The target is a tail assembly chaperone.

Target sequence: MEIELNINGEIKKFTRTKPLSLADTLLALELQLKQQKRAEKESETAKDLKDNLSDICEFLSKFFDNQFSLKEAYEGLDPKSIATVNRFVEQALGGEDENL

Starting nanobody binder, numbered sequentially along the chain: EVQLLESGGGEVQPGGSLRLSCAASGFTISSVPTSWYRQAPGKQREWVSTIISSRLIYYAESVKGRFTISRDNAKNTLYLQMSSLRAEDTAVYYCAAPSPEREGSFLFWKHFWDYWGQGTLVTVKP

Here is the predicted structure of the unmutated complex.
């Protein structure tokens, strides 16, 4: 699993080589719980949107063993890569390979 | 051209069940998040549920535990299985999707829905 960030004008690639574990499942569950609580609100604010993106970046930083900070993820992640982060969350929750 | 077509609405007694369908054409339904919304007479359109992927699924508090969103990728169809229906569930139900061209912002369950179906009426009798 790998992700690219633009850090100080330079594209840097980060690789995760560790096997998925229950620690990763917990990170994904914590993110999912925050997102569910936010989705239950009757109205959305600019703060809600910002907090959601911050939560995603925090997950990404921890999922990659803190090879980059939350700030580096927030400032360097291509918006198109949010779909890739969703795929990492899906896999950590026991994605397509968990059924044998 | 993107199209969404809801079906499966009707009249039901309190405590009853219905399954709504939303047939998609012009895009692959699993390529983007898809949602159900509802609108009761005289009220604003209300978010019901969003599916981003098989394990990334979100519900409004008012329907949590009673409604289940799903997709059948072979039929290119979004579903809403409704159970334990109540009078307050009476509404026109709509499915919604973003443009397939939108970049990676699919965590927004109330924004950027470019396409809507025409709706299907669900009536729960008093």
């Amino acid at each position: 699993m790998e992700i690219e960030l633009n850090i100080n004008g330079e594209i840097k690639k980060f690789t995760r080589t560790k096997p998925l574990s229950l620690a990763d499942t917990l990170l994904a569950l914590e993110l999912q719980l925050k997102q569910q609580k936010r989705a239950e609100k009757e109205s959305e604010t600019a703060k809600d949107l910002k907090d959601n993106l911050s939560d995603i970046c925090e997950f990404l930083s921890k999922f990659f063993d803190n090879q980059f900070s939350l700030k580096e993820a927030y400032e360097g992640l291509d918006p198109k890569s949010i779909a890739t982060v969703n795929r990492f969350v899906e896999q950590a929750l026991g994605g397509e390979d968990e059924n044998l | 051209e993107v199209q969404l077509l809801e079906s499966g609405g009707g009249e039901v007694q309190p405590g009853g069940s219905l399954r709504l369908s939303c047939a998609a054409s012009g895009f692959t339904i699993s390529s983007v998040p898809t949602s159900w919304y509802r609108q009761a007479p005289g009220k604003q359109r209300e978010w019901v549920s969003t599916i981003i992927s098989s394990r990334l699924i979100y519900y409004a508090e008012s329907v949590k535990g009673r409604f289940t969103i799903s997709r059948d990728n072979a039929k290119n169809t979004l579903y809403l299985q409704m159970s334990s229906l109540r009078a307050e569930d009476t509404a026109v139900y709509y499915c919604a999707a973003p443009s397939p061209e939108r970049e990676g912002s699919f965590l927004f369950w109330k924004h950027f829905w470019d396409y809507w179906g025409q709706g299907t009426l669900v009536t729960v009798k008093p």

None of these binders was made or tested, so all structures and outcomes are predictions.

## Variant 1: S54R + Y58K

In the binder's CDR2, S54 hydrogen-bonds to target E90, while Y58 lies against target Q32, Q35 and Q36 and hydrogen-bonds to Q35. Does S54R + Y58K make a better binder?

Prediction: No, a far worse one. No reliable bound position emerges. Losing the aromatic ring against the glutamines may be costly, but this pair alone cannot assign blame. The starting sequence remains the working design.

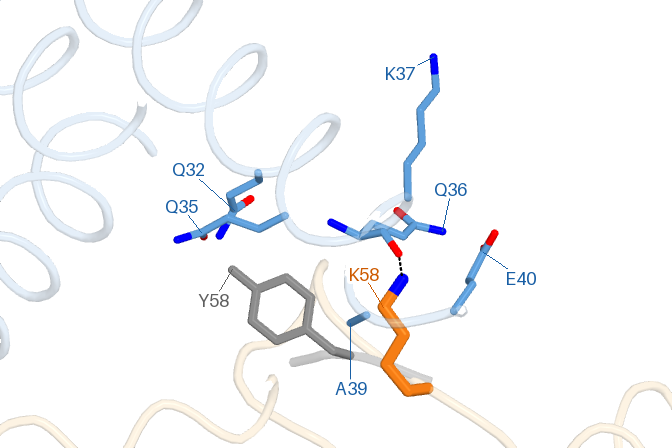
Y58K near target Q32, Q35 and Q36, with the old side chain gray, the new one orange and target residues blue. The close-ups each come from a single predicted structure, whose polar contacts are dashed; the text follows the consensus of the predictions, so the two can differ.

## Variant 2: S53V + Y59S

Also in CDR2, S53 touches and hydrogen-bonds to target E90, and Y59 makes a backbone hydrogen bond to target Q36. Does S53V + Y59S sacrifice binding strength?

Prediction: Yes, a great deal, and the binder cannot be placed with confidence. Valine lacks serine's hydroxyl, and removing the Y59 ring may loosen the binder's own packing. Neither edit is kept.

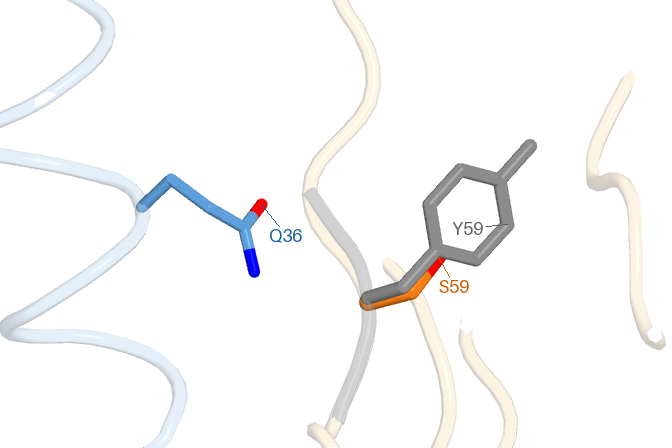
Y59S beside target Q36, with the variant laid onto the earlier design's pose.

## Variant 3: S54R

Here only binder S54, a hydrogen-bond partner of target E90, is replaced. True or false: S54R changes binding very little?

Prediction: False; binding improves. R54 rests against target E98 and makes a backbone hydrogen bond to it. A long, positive side chain plausibly suits this acidic loop. The result also points to Y58K as the trouble in variant 1. S54R enters the working design.

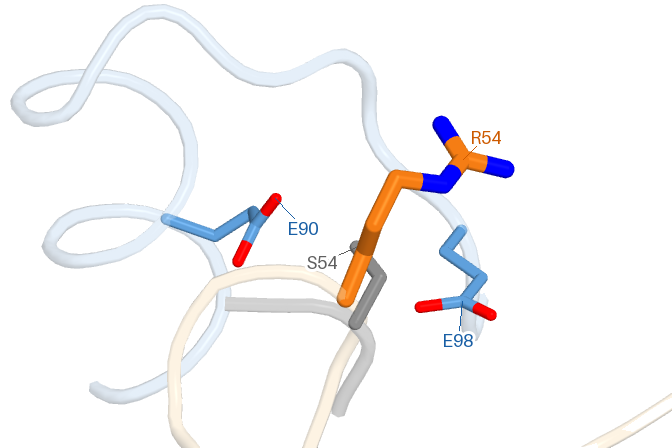
S54R with target E90 and E98.

## Variant 4: S105N + W113M

Neither S105 nor W113, both in the binder's CDR3, touches the target consistently. Is the binder worse after S105N + W113M?

Prediction: No, it binds better. N105 now meets target P79, and binder F106 settles against target A83. Asparagine's extra reach may help seat the loop, although M113, still without a lasting contact, could contribute indirectly. Both edits are carried forward.

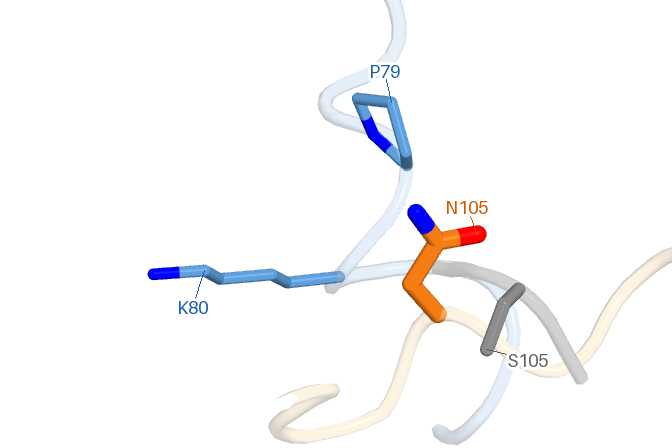
S105N near target P79 and K80, with the old binder laid onto the new pose.

## Variant 5: S53N + E103W

Binder S53 hydrogen-bonds to target E90, and E103 in CDR3 forms a salt bridge with target K80. Is it true that S53N + E103W would impair recognition?

Prediction: True, severely. N53 still touches target E90 but bonds to the backbone of target N86, and W103 lies on target A83 with no salt bridge. Backbone hydrogen bonds from binder R55 to target E90 and binder G104 to target A83 disappear. Both loops seem disturbed, and the pair is dropped.

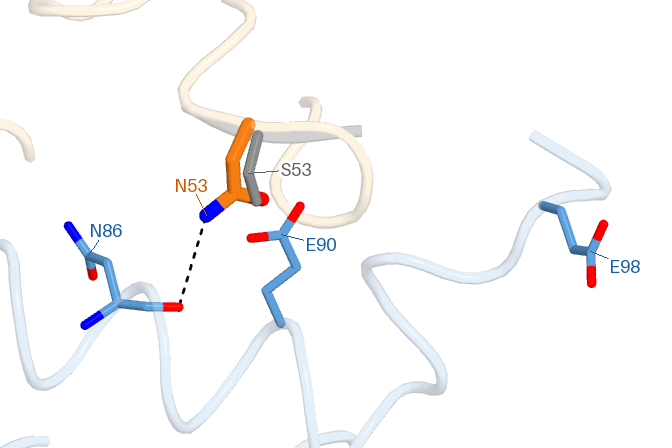
S53N with target N86, E90 and E98.

## Variant 6: S53E

This edit puts an acid in place of the binder serine that hydrogen-bonds to target E90. Does S53E improve on the working design?

Prediction: No, binding is about the same. E53 keeps touching target E90 without the hydrogen bond, while binder R54 gains a backbone bond to E90. That gain may offset the loss and the meeting of like charges. The working design is unchanged.

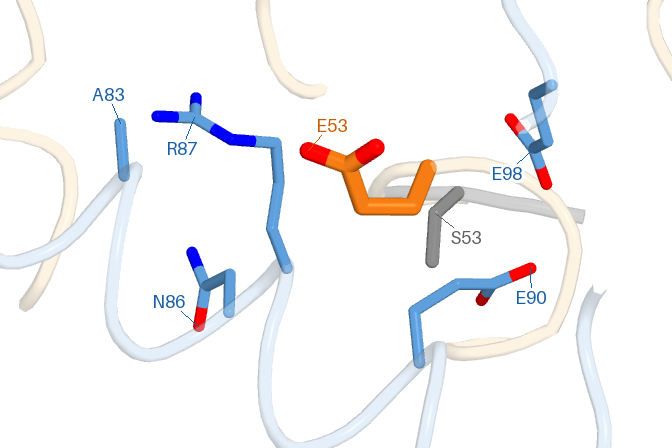
S53E among target N86, R87 and E90.

## Variant 7: S53W + R55K

Binder S53 contacts target E90. Nearby in CDR2, R55 lies along target E90, L93, G94 and G95, with backbone hydrogen bonds to Q32 and E90. Does S53W + R55K cost binding strength?

Prediction: Yes, the loss is large. K55 retains those contacts and W53 leans on target R87 and E90. CDR2 even gains bonds, but binder I52 leaves target N86, and binder G104 loses its bond to target A83. Tryptophan's bulk may shift the binder, though neither edit is isolated. Both are discarded.

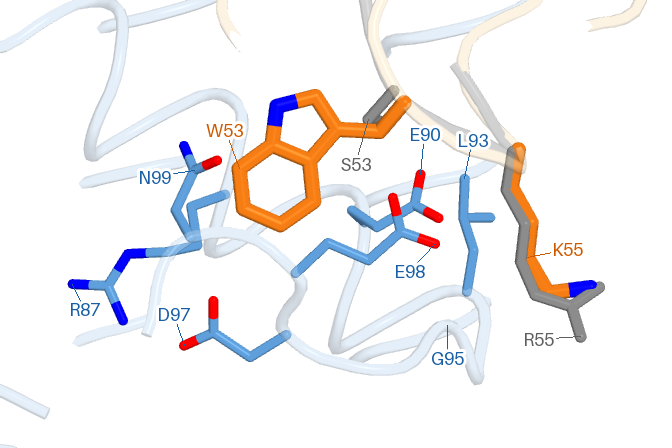
S53W + R55K with target R87, E90, L93 and G95.

## Variant 8: S30Y + R55L

S30 in CDR1 only grazes target E98, whereas binder R55 stretches from target E90 to G95. True or false: S30Y + R55L makes little difference to binding?

Prediction: False; binding deteriorates. Y30 finds no stable partner. L55 keeps the backbone bonds and still touches target E90 and L93, but not G94 or G95. A shorter, uncharged side chain probably fits this acidic region less well, although S30Y may share the blame. Neither is kept.

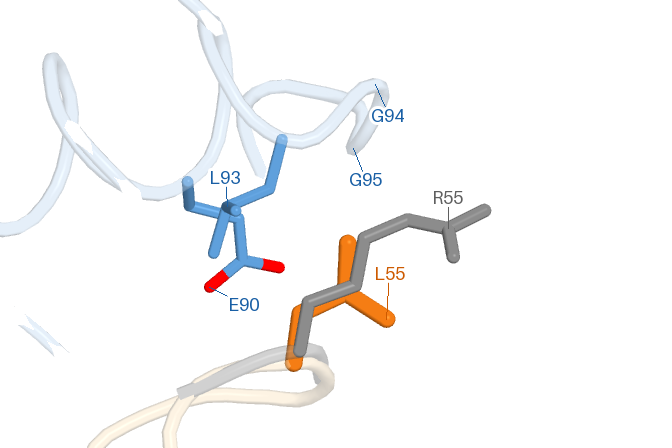
R55L with target E90, L93, G94 and G95.

## Variant 9: S53E + F112N

Binder S53 hydrogen-bonds to target E90, while F112 in CDR3 has no regular target contact. Does S53E + F112N bind worse than the working design?

Prediction: No, it binds better. As in variant 6, E53 touches target E90 and binder R54 gains a backbone bond to it. Since S53E alone is neutral, F112N appears to make the difference, by itself or in combination. The contacts do not show why, as N112 has no steady target partner either. Both edits join the working design.

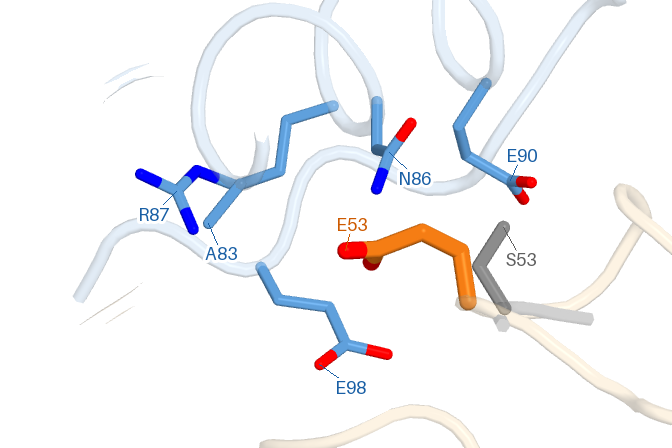
S53E beside target N86, R87 and E90.

## Variant 10: G104E

G104 in CDR3 shares a backbone-to-backbone hydrogen bond with target A83. The claim is that G104E would impair recognition. True?

Prediction: True, recognition suffers. E104 touches target P79 and forms a salt bridge with target K80, but the A83 bond is gone. Binder E103 loses its own bridge to K80, and binder N105 leaves P79 and K80. Glycine probably permits a close approach that a side chain prevents. G104 stays.

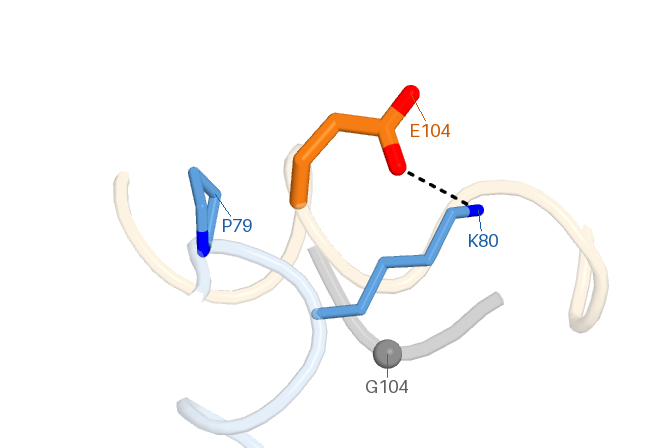
G104E near target P79 and K80, with the old binder laid onto the new pose.

## Variant 11: P98A

Binder P98 sits near the start of CDR3, with no persistent target contact. Does P98A make a better binder?

Prediction: No, a much worse one. The alanine makes no steady contact either, yet binder E103, G104 and N105 lose interactions with target K80, A83 and P79, respectively. Binder N105 and L107 reach target N52 instead. Proline's rigid ring likely holds the loop in shape, and it is retained.

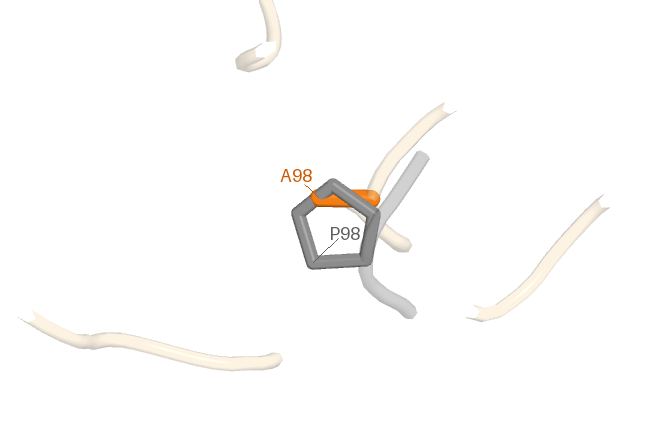
P98A, with no target residue close enough to be drawn.

## Variant 12: I29L + V32T

I29 and V32 in the binder's CDR1 have no sustained contact with the target. Does I29L + V32T sacrifice binding strength?

Prediction: Yes, strength falls. The new residues do not engage the target, but binder R54 loses its backbone bond to target E90, and binder N105 and K110 stop packing against target K80 and A39. Altered packing within the nanobody may move the neighbouring loops. The pair is set aside.

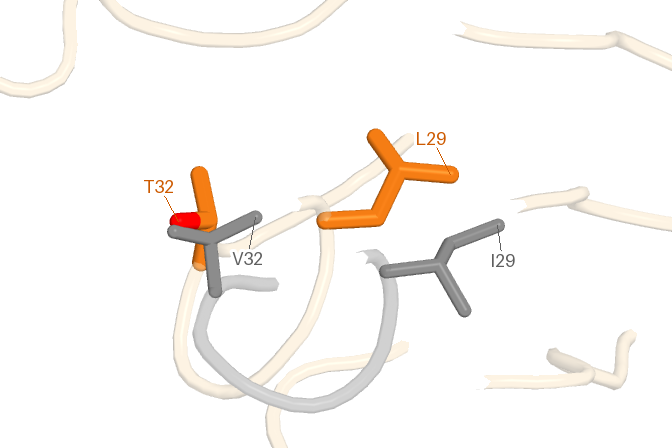
I29L + V32T, with no target residue near enough to show.

## Variant 13: R102K

R102 in CDR3 just brushes target K80. True or false: R102K leaves binding nearly unchanged?

Prediction: True. K102 brushes the same residue, and a new contact between binder F108 and target L53 brings no clear benefit. Exchanging positive side chains at the edge of the interface seems to matter little. The working design keeps R102.

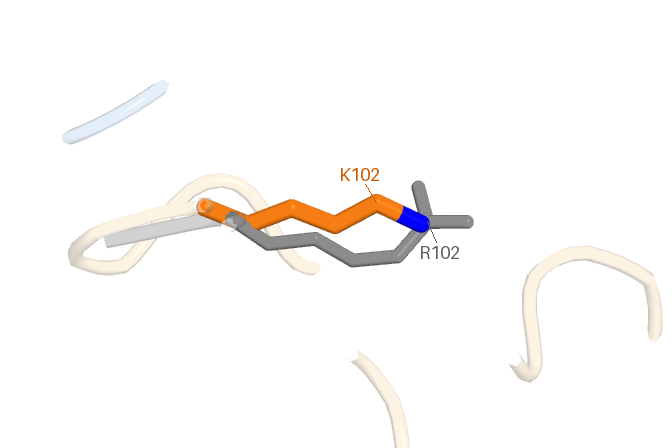
R102K, with no target residue within drawing range.

## Variant 14: E53S + G104W

Binder E53 rests on target E90, and binder G104 bonds to the backbone of target A83. Is the binder worse after E53S + G104W?

Prediction: Yes, far worse. S53 regains its hydrogen bond to target E90, but W104 loses the A83 bond and only skims target P79. The salt bridge from binder E103 to target K80 also breaks. Serine and glutamate at 53 fared alike in variant 6, so G104W is the likelier cause. Neither edit is adopted.

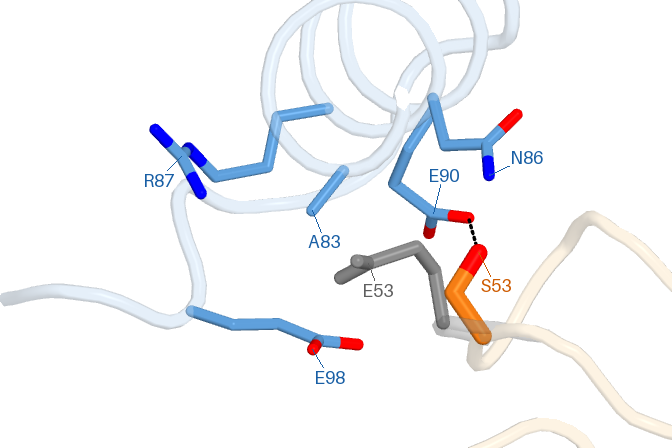
E53S with target N86, R87 and E90.

## Variant 15: G104W + F106I

Binder G104 and F106 both meet target A83, through a backbone bond and packing, respectively. Is it true that G104W + F106I would impair recognition?

Prediction: True, greatly. I106 spreads across target I82, A83 and N86, but W104 hardly reaches target P79 and K80. The backbone bond, binder E103's salt bridge and binder N105's packing all vanish. The echo of variant 14 suggests that tryptophan displaces the loop, though F106I is never tried alone. The working design stands.

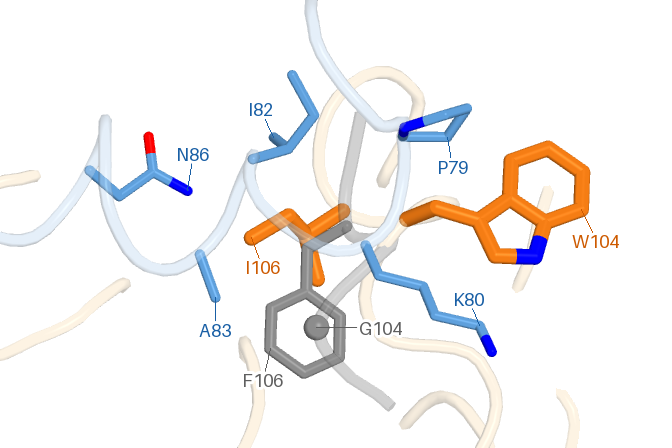
G104W + F106I with target P79, K80, I82, A83 and N86.

## Variant 16: L56N

L56 in CDR2 nestles against target N86, V89 and E90. Does L56N make the binder better?

Prediction: No, it makes it worse. N56 gives up that packing for a hydrogen bond to target Q32, and binder R54 loses its backbone bond to target E90. The polar contact apparently cannot replace leucine's hydrophobic fit beside V89. L56 stays.

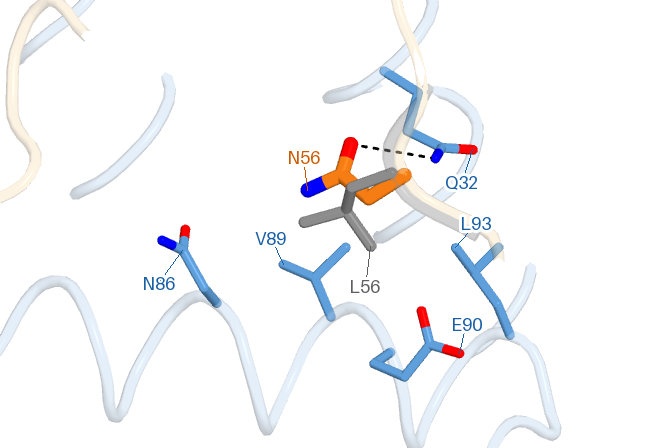
L56N with target Q32, N86, V89 and E90.

## Variant 17: L56Y + Y58H

Binder L56 covers target N86, V89 and E90, and binder Y58 covers target Q32, Q35 and Q36. Does L56Y + Y58H give up binding strength?

Prediction: Yes, a large amount, and no dependable arrangement of the complex appears. Tyrosine may crowd the leucine's site, and histidine may cover the glutamines poorly, but the effects cannot be separated. Both edits are dropped.

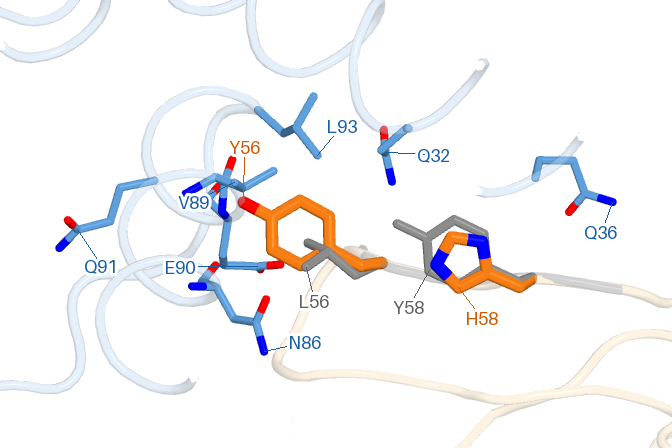
L56Y + Y58H near target Q32, Q36, N86 and V89, with the variant laid onto the earlier design's pose.

## Variant 18: R54S + G104A

In the working design, R54 has a backbone bond to target E90 and a salt bridge with target E98, while binder G104 bonds to target A83. True or false: R54S + G104A hardly changes binding?

Prediction: False; binding weakens. S54 hydrogen-bonds to target E90 but cannot replace the salt bridge. A104 has no steady contact, and binder N105 leaves target P79 and K80. Given the earlier results at these positions, both edits probably contribute. Neither is kept.

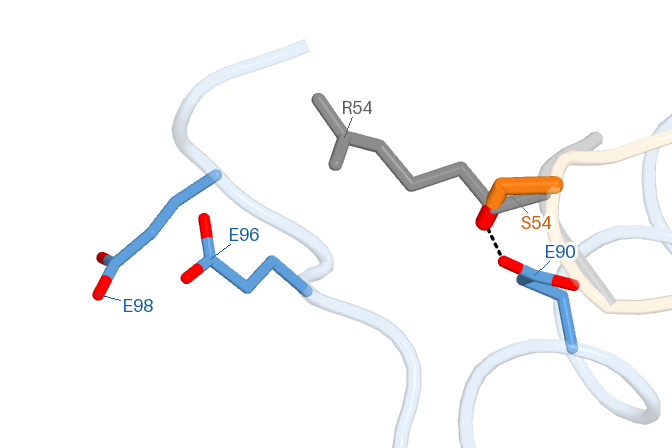
R54S with target E90, E96 and E98.

## The final design

The best design is variant 9, which carries S53E + S54R + S105N + F112N + W113M and is predicted to bind far better than the start, with a confidently modelled interface.

Final sequence: EVQLLESGGGEVQPGGSLRLSCAASGFTISSVPTSWYRQAPGKQREWVSTIIERRLIYYAESVKGRFTISRDNAKNTLYLQMSSLRAEDTAVYYCAAPSPEREGNFLFWKHNMDYWGQGTLVTVKP

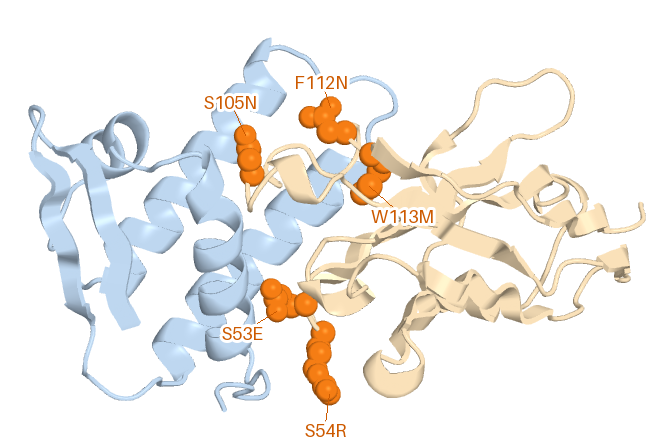
The whole final complex, with the target pale blue, the binder pale orange and side chains that differ from the start as orange spheres.

## What this target wants

CDR2 and CDR3 carry most of the modelled interface. In CDR2, the predictions favor arginines at 54 and 55, facing target E98 and E90, a hydrophobic leucine at 56 against target V89, and tyrosine at 58 across target Q32, Q35 and Q36. Binder position 53 accepts serine or glutamate. Valine, asparagine and tryptophan there appear only in pairs, all predicted to bind far worse.

In CDR3, the predictions favor glutamate at 103 for target K80, glycine at 104 for the backbone of target A83, and asparagine at 105 against target P79, although N105 arrives together with M113. Binder P98 and N112 are also favored despite lacking steady target contacts.

The predictions argue against adding a side chain at binder position 104, making 56 polar, replacing the proline at 98 or changing 29 and 32 together. A new contact is a poor trade when it displaces the hold of CDR3 on target P79, K80 and A83.